Designing a minibinder against N-acetylglutamate synthase / N-acetylglutamate kinase

The surface our binder covers is formed mainly by two helices and their flanking loops, with leucines, isoleucines and aromatic rings through the middle and charged side chains around the rim. It belongs to N-acetylglutamate synthase / N-acetylglutamate kinase from Alcanivoracaceae, of which the chain used here may be a single domain.

The target sequence is: MDIGALLKERRERRKETLEEVAFRAGTDPGNLSRIERNRQDLSVNRLIKLCEALEISLSEFFAELEKRAGGSRLSDPTAAFDKETRWLLKTLKTVPPTRRRLILEVTETIAKSGRLA

We start from this helical minibinder of 73 residues: SPVEDLFLRSRGDPSLFRAVLDMFKVFVNPGASAREVFGALDRFYEWAKRSGNPEDIELYFRLKRIFEKHLLN

In silico complex, binder last:
């Protein structure tokens, strides 16, 4: 199960059209169709708007994606790492410089903590 | 990258890994409001209280200070 497929499933379970969801997410039905079919890269802002339109938080969305990848929540954090962490790392490339500096400062602070030192 | 290194190092502690990952997913959203960012920090704090390690609570306060400096200016 990938990001586009889960978005499509959520929309269909809610019995909503591409037009209805796209309008609420600030996009058009063609763009949403390509996103659902994984034929288009998906920005963080667009994913958040789509999750808002589908009434699911981003953390709930990725939790469901991990569950459907076939691993238990306790048995294979590497599977979750492969999908969620890859999305995170790709998304960092698009984050504005001021936000990226903040994220790096937070990263260093965690890395120097006694938990990971 | 430093972020990649952080997540690789935290793989040995799945609870910490999940807590950090959930927090970072909010942080990478450039449209996240201060309310949403501090909400993610609040959820990290709740995890830290239950973790049984006082260093996690100390970490929360350090992180909160960083965000207050950057998001409230």

Every complex here is a computed model, and every effect on binding is inferred from how that model's interface is rated, with nothing measured. Each design is made from, and compared with, the best one so far, which I call the parent sequence. Edits are always in the binder, and residues numbered above 73 are always the target's.

We begin with D56->Y + I66->V, both in helix 4. The aspartate forms a salt bridge with target R115, and the isoleucine rests against E105, V106 and T109. This pair is expected to hurt binding. The binder shifts, the tyrosine finds no lasting partner, and the valine keeps only E105. Losing either the charge pair or the packing could be responsible.

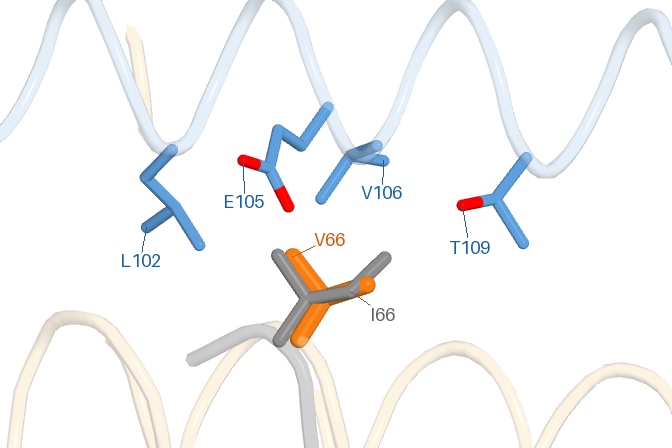
I66->V is shown near target E105, V106 and T109, with the old side chain gray, the new one orange and target residues blue. In every panel, a dashed line is a polar contact in that particular model; the text goes by what most predictions agree on, which may be fewer bonds.

F24->E alters a helix 2 ring that sits among target L88, I103, V106, T107 and I110. The edit is predicted to be strongly deleterious, and the binder can no longer be placed reliably. The likely reason is that glutamate must shed its water to enter this largely nonpolar pocket, with no opposite charge to compensate.

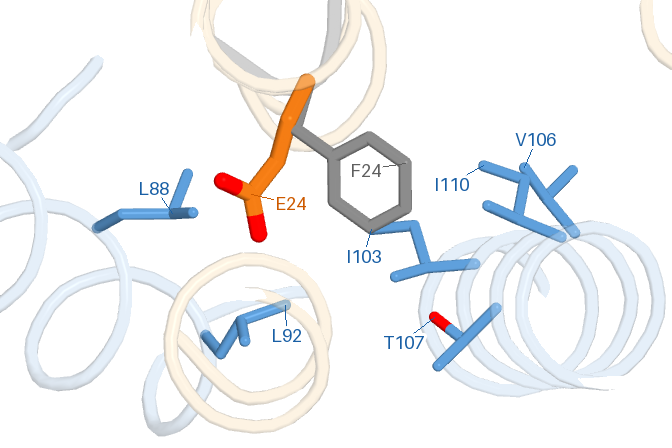
F24->E is overlaid on the earlier pose, among target L88, I103, V106 and I110.

In K25->L + N53->V, we replace a helix 2 lysine paired with target E84 and a loop asparagine touching R115. The prediction is that they hurt. The valine still touches R115, but the leucine has no consistent contact, and the binder moves, taking its V3 away from L89 and L92. The missing salt bridge may have helped set the orientation, though the edits are not separated.

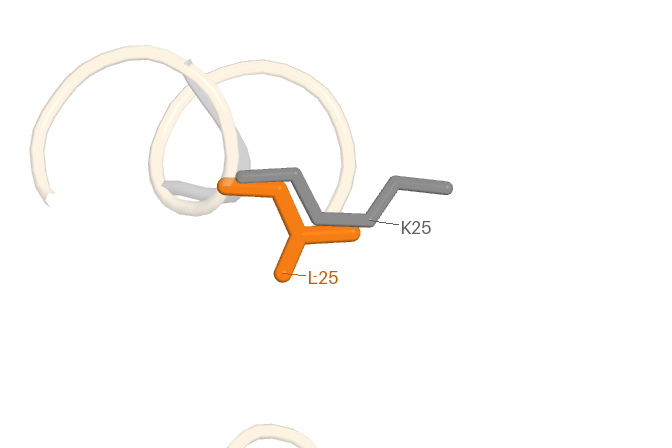
K25->L is shown with no target residue near enough to draw.

Now consider V3->W + F24->N. In helix 1, V3 meets target L89, L92 and T107, while F24 fills the pocket between the target helices. Together the edits are expected to hurt badly, and no dependable binding arrangement emerges. A polar residue at 24 probably suits that pocket poorly even without a charge, although the tryptophan could also crowd its neighbors.

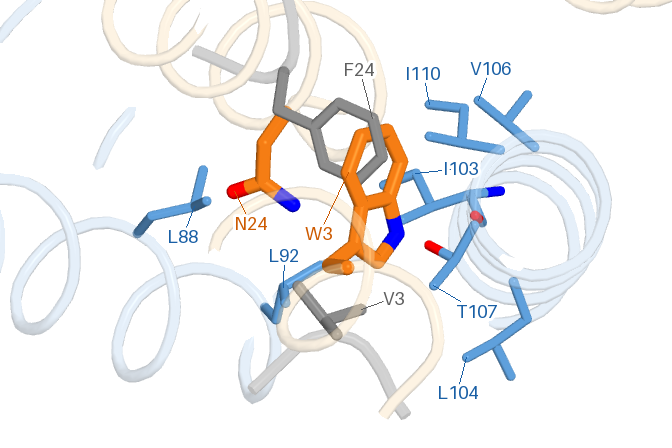
V3->W + F24->N is overlaid on the earlier pose, beside target L88, L92, I103 and T107.

E4->K + F24->R changes the same ring, along with a helix 1 glutamate that leans on target L89. Binding is predicted to suffer a severely deleterious effect, with the binder's position left uncertain. The lysine's share is unknown, but negative, neutral polar and positive replacements at 24 all fit a need for a hydrophobic side chain.

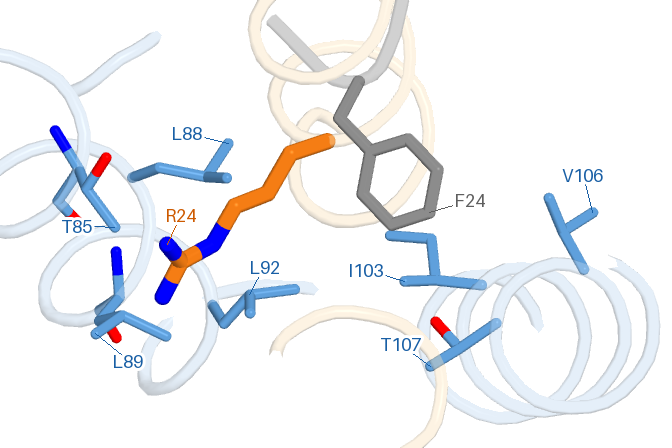
F24->R is overlaid on the earlier pose, among target L88, L92, I103 and V106.

With S10->W + R18->N, we edit a helix 1 serine that grazes target L116 and a helix 2 arginine that pairs with E84. This design is expected to hurt binding. In a shifted pose, the tryptophan hydrogen-bonds to target N45 and reaches T107, A111 and L116, but the salt bridge disappears and binder V3 leaves L89 and L92. The new contacts apparently do not repay those given up.

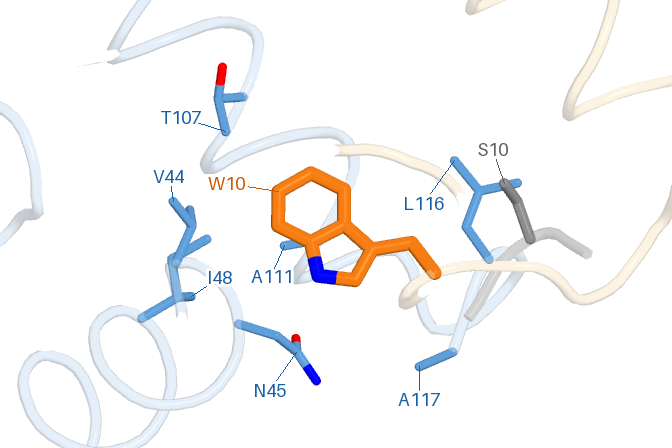
S10->W appears with target N45, T107, A111 and L116.

Back in helix 4, L59->A + I66->V shortens a leucine touching target T109, I110 and S113 and the isoleucine beside E105, V106 and T109. The combination is predicted to be highly deleterious and yields no trustworthy pose. I66->V also appeared in a less damaging design, so suspicion falls on the lost leucine bulk, or on thinning this face in both places at once.

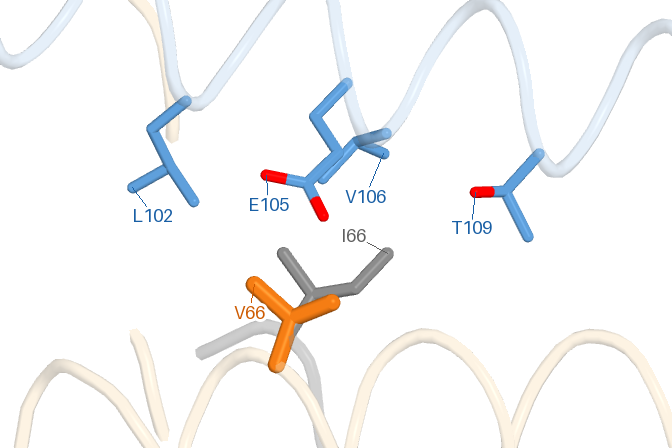
I66->V is overlaid on the earlier pose, near target L102, E105, V106 and T109.

V3->I + F7->V concerns helix 1, where V3 contacts target L89, L92 and T107, and F7 contacts F81 and L88. These edits are predicted to be deleterious. The isoleucine keeps the old partners and adds L104, while the new valine retains F81 but trades L88 for T85. Plausibly, a small branched side chain cannot fill the space a ring leaves.

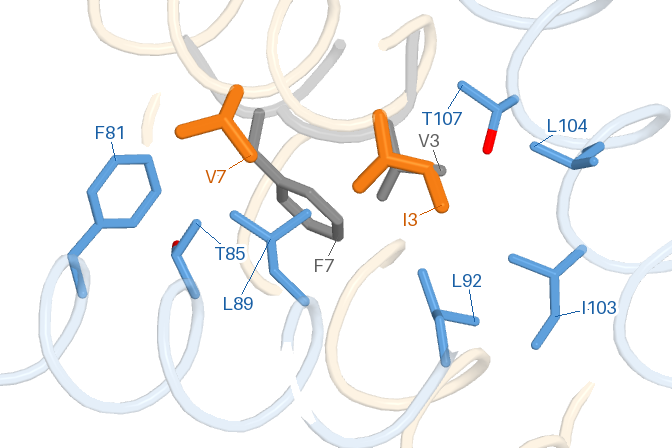
V3->I + F7->V is shown against target F81, T85, L89, L92 and L104.

F27->L changes a helix 2 residue that lies against target I103 and hydrogen-bonds through its backbone to R99. It is expected to help, and it enters the parent sequence. Leucine keeps both interactions. Elsewhere, binder R9, V28 and H70 gain target I48, V95 and R101, respectively, while some other contacts lapse. The smaller side chain may let the binder settle better, but its own contacts do not explain the gain.

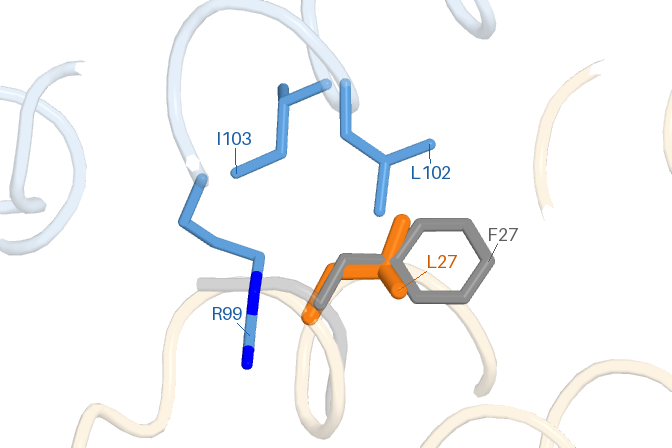
F27->L sits beside target R99, L102 and I103.

Next comes V28->M + L63->P. The helix 2 valine nestles among target W87, L88, T91, L92 and V95, and the helix 4 leucine meets V106, T109 and I110. The pair is expected to hurt greatly. Methionine gains I103 but gives up W87 and T91, and proline retains only V106. Since proline lacks the backbone hydrogen a helix uses, it may also distort helix 4.

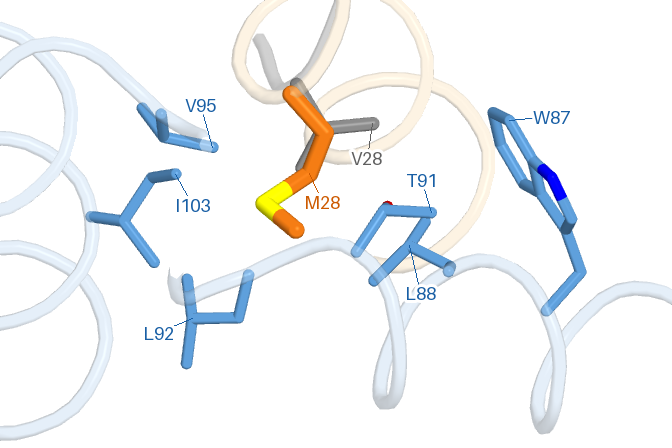
V28->M is shown among target W87, L88, L92, V95 and I103.

E4->N removes the charge from a side chain that now touches target P77 and L89. This is predicted to be neutral, so the parent sequence stands. Asparagine still reaches L89, suggesting that the negative charge contributes little here.

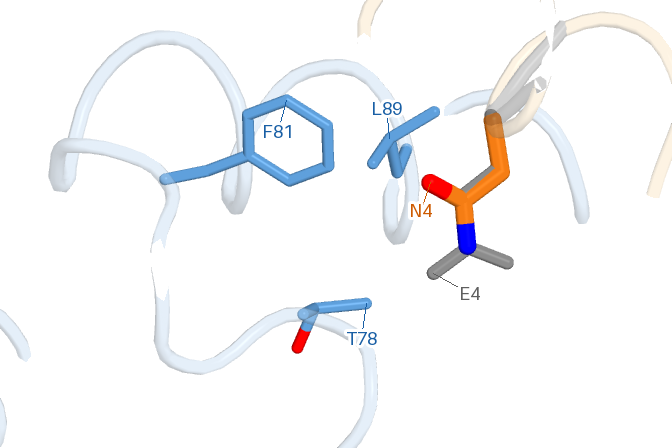
E4->N appears near target T78, F81 and L89.

P2->V + D5->S edits the start of helix 1, where the proline only brushes target L104 and T107, and the aspartate skims target L58 and S59. The predicted effect is deleterious. The binder repositions, bringing its residues 2 and 3 to W87 while V3 loses L92 and T107. Residues with little contact may still matter by shaping the end of a helix.

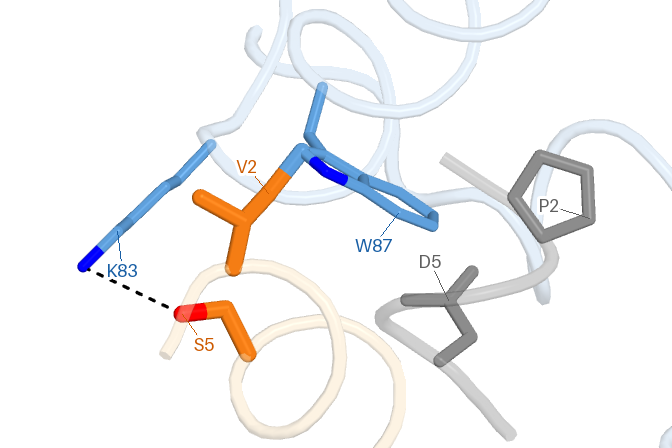
P2->V + D5->S is shown with target K83 and W87.

In E4->Y + V37->Q, we change the glutamate beside target P77 and L89 and a helix 3 valine just within reach of R99. The pair is predicted to be beneficial, and both edits carry forward. Tyrosine lies against F81 and L89, while glutamine rests on R99 and hydrogen-bonds to it. A ring suits nonpolar neighbors and an amide can accept a bond from arginine, so either could supply the gain.

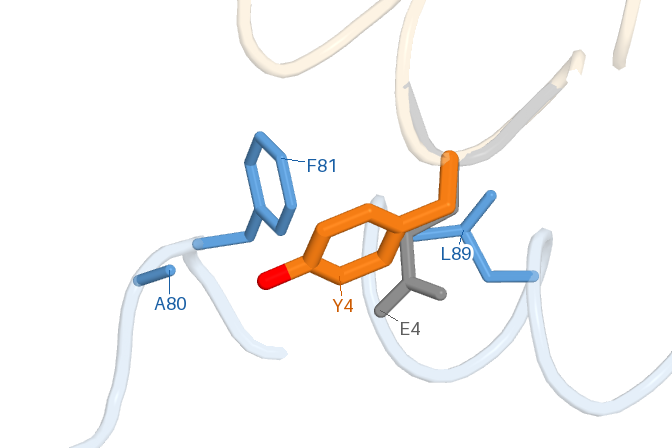
E4->Y is shown beside target A80, F81 and L89.

P2->Q + R9->K replaces the proline, now against target L104, and a helix 1 arginine that touches L116 and hydrogen-bonds to the backbones of A111 and L116. We expect no real change in binding, and neither edit is kept. Both new side chains make only glancing contact, so the lost interactions seem dispensable in this setting.

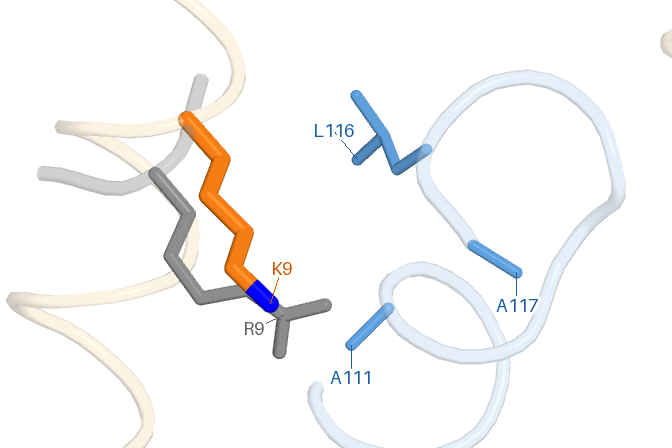
R9->K appears with target A111, L116 and A117.

Also in helix 1 is F7->P + R11->M. The phenylalanine contacts target F81, T85 and L88, and the arginine contacts F81. These edits are expected to hurt severely. The pose changes, leaving proline by E84 and methionine by A117. Removing a ring while putting proline inside a helix is a likely cause, though methionine may contribute.

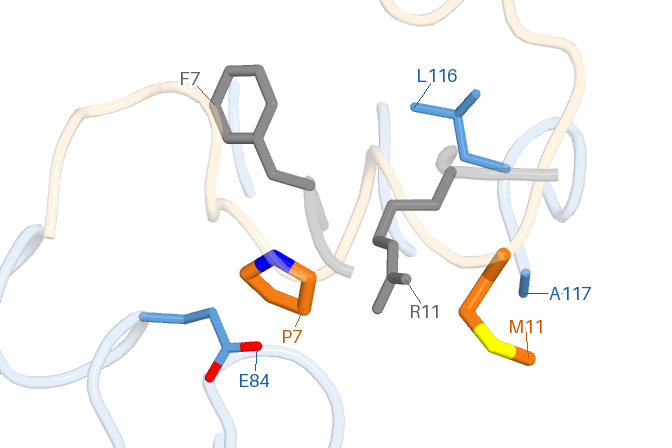
F7->P + R11->M is shown with target E84, L116 and A117.

S10->L + F17->Y involves the serine at the edge of target L116 and a helix 2 ring lying against F81 and T85. This design is expected to help binding and becomes the parent sequence. Leucine makes fuller contact with L116, and tyrosine preserves the ring's contacts while adding a hydrogen bond to T85. Both look chemically favorable, and we cannot divide the credit.

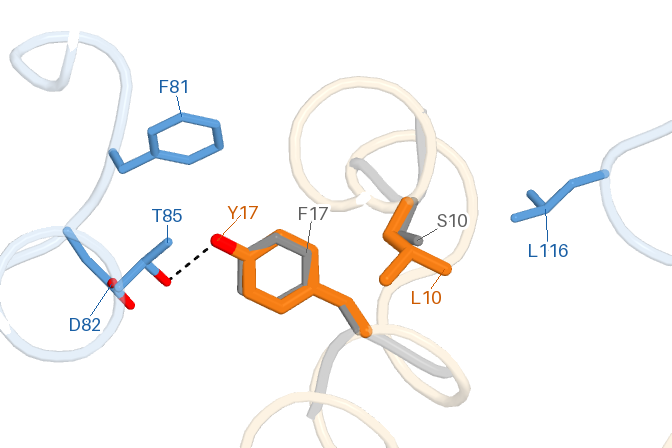
S10->L + F17->Y appears beside target F81, D82, T85 and L116.

N29->Y sits in the loop after helix 2, where the asparagine's backbone hydrogen-bonds to target R99. The edit is predicted to be neutral and is left behind. The bond survives, as a backbone interaction can, and the ring adds contact with W87. Why that brings no gain is unclear.

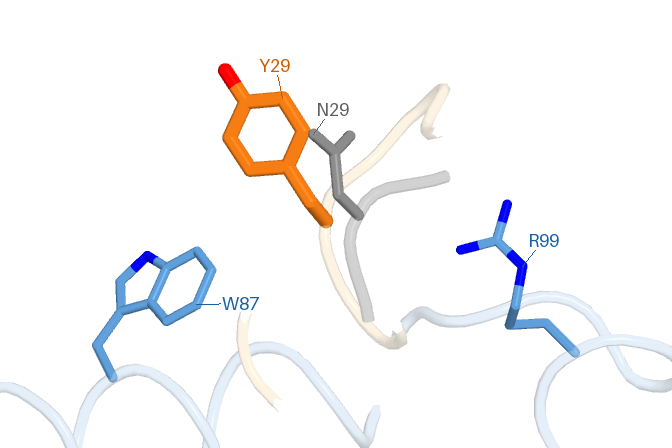
N29->Y is shown with target W87 and R99.

Another loop edit, D13->Y, replaces an aspartate salt-bridged to target R115. Expected binding stays about level, and the parent sequence is retained. Tyrosine hydrogen-bonds to the R115 backbone and leans on L116, which may offset the lost charge pair.

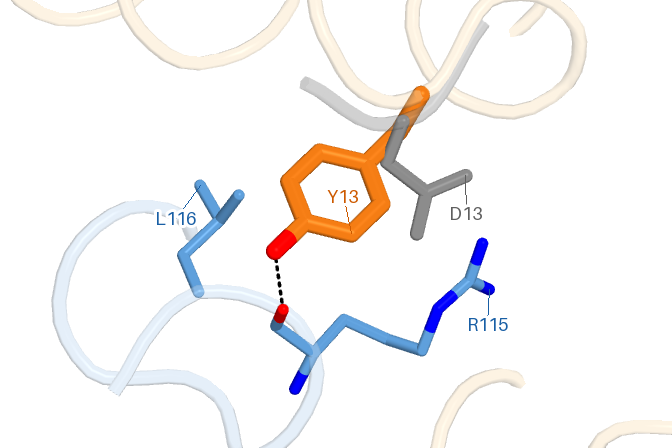
D13->Y lies near target R115 and L116.

Y4->L + D5->T returns to helix 1. In the current parent sequence, the tyrosine touches target L58, F62, P77, T78, F81 and L89 and hydrogen-bonds to the P77 backbone, while the aspartate hardly reaches target L58 and S59. The pair is predicted to be neutral and is not adopted. Leucine keeps P77, F81 and L89, and threonine has no stable partner. Covering that smaller nonpolar patch may be enough.

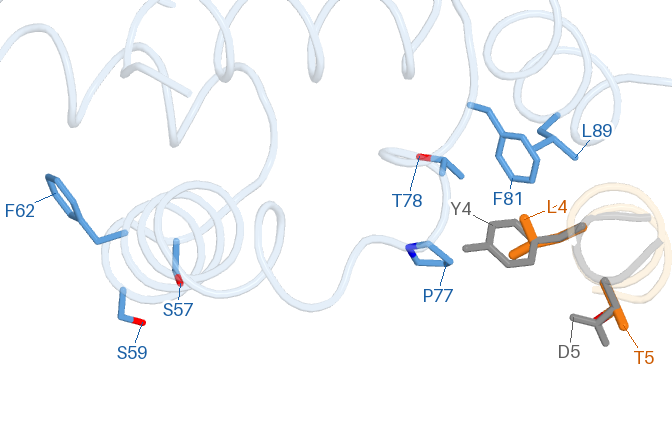
Y4->L + D5->T is shown near target F62, P77, F81 and L89.

The best design overall therefore carries E4->Y + S10->L + F17->Y + F27->L + V37->Q. It is predicted to bind far better than the starting design, and its interface is modelled with confidence.

Its sequence is: SPVYDLFLRLRGDPSLYRAVLDMFKVLVNPGASAREQFGALDRFYEWAKRSGNPEDIELYFRLKRIFEKHLLN

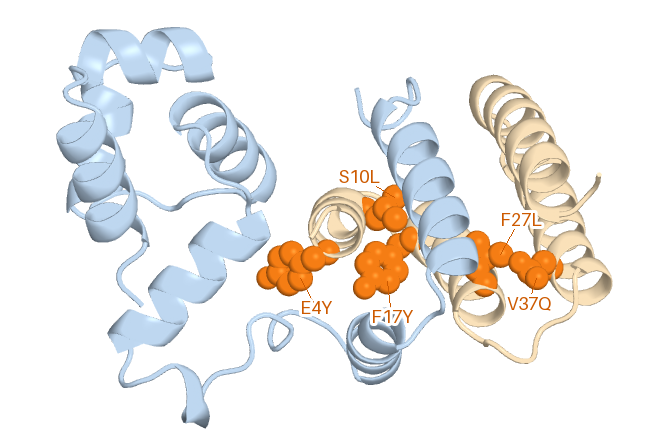
The whole final complex has the target in pale blue and the binder in pale orange, with side chains that differ from the start as orange spheres.

So what does this target want? The predictions favor a hydrophobic center, most clearly binder F24 in the pocket lined by target L88, I103, V106 and I110. Around it they favor keeping binder V3, F7, V28, L59, L63 and I66, although that evidence comes from paired edits. At binder position 27, leucine is preferred to phenylalanine.

Farther out, the favored binder has a sizeable side chain with nonpolar surface, tyrosine or leucine, at 4, and leucine at 10 against target L116. It offers hydrogen bonds from Y17 to target T85 and from Q37 to target R99. It also keeps R18 and K25 opposite target E84, and D56 opposite target R115, while binder positions 9, 13 and 29 tolerate the replacements tried.

The predictions argue against polar or charged residues at 24, proline within the contacting helices, and shrinking the large nonpolar side chains at 7 and 59. They also disfavor changes that pull the start of helix 1 away from target L92, even when new contacts appear elsewhere.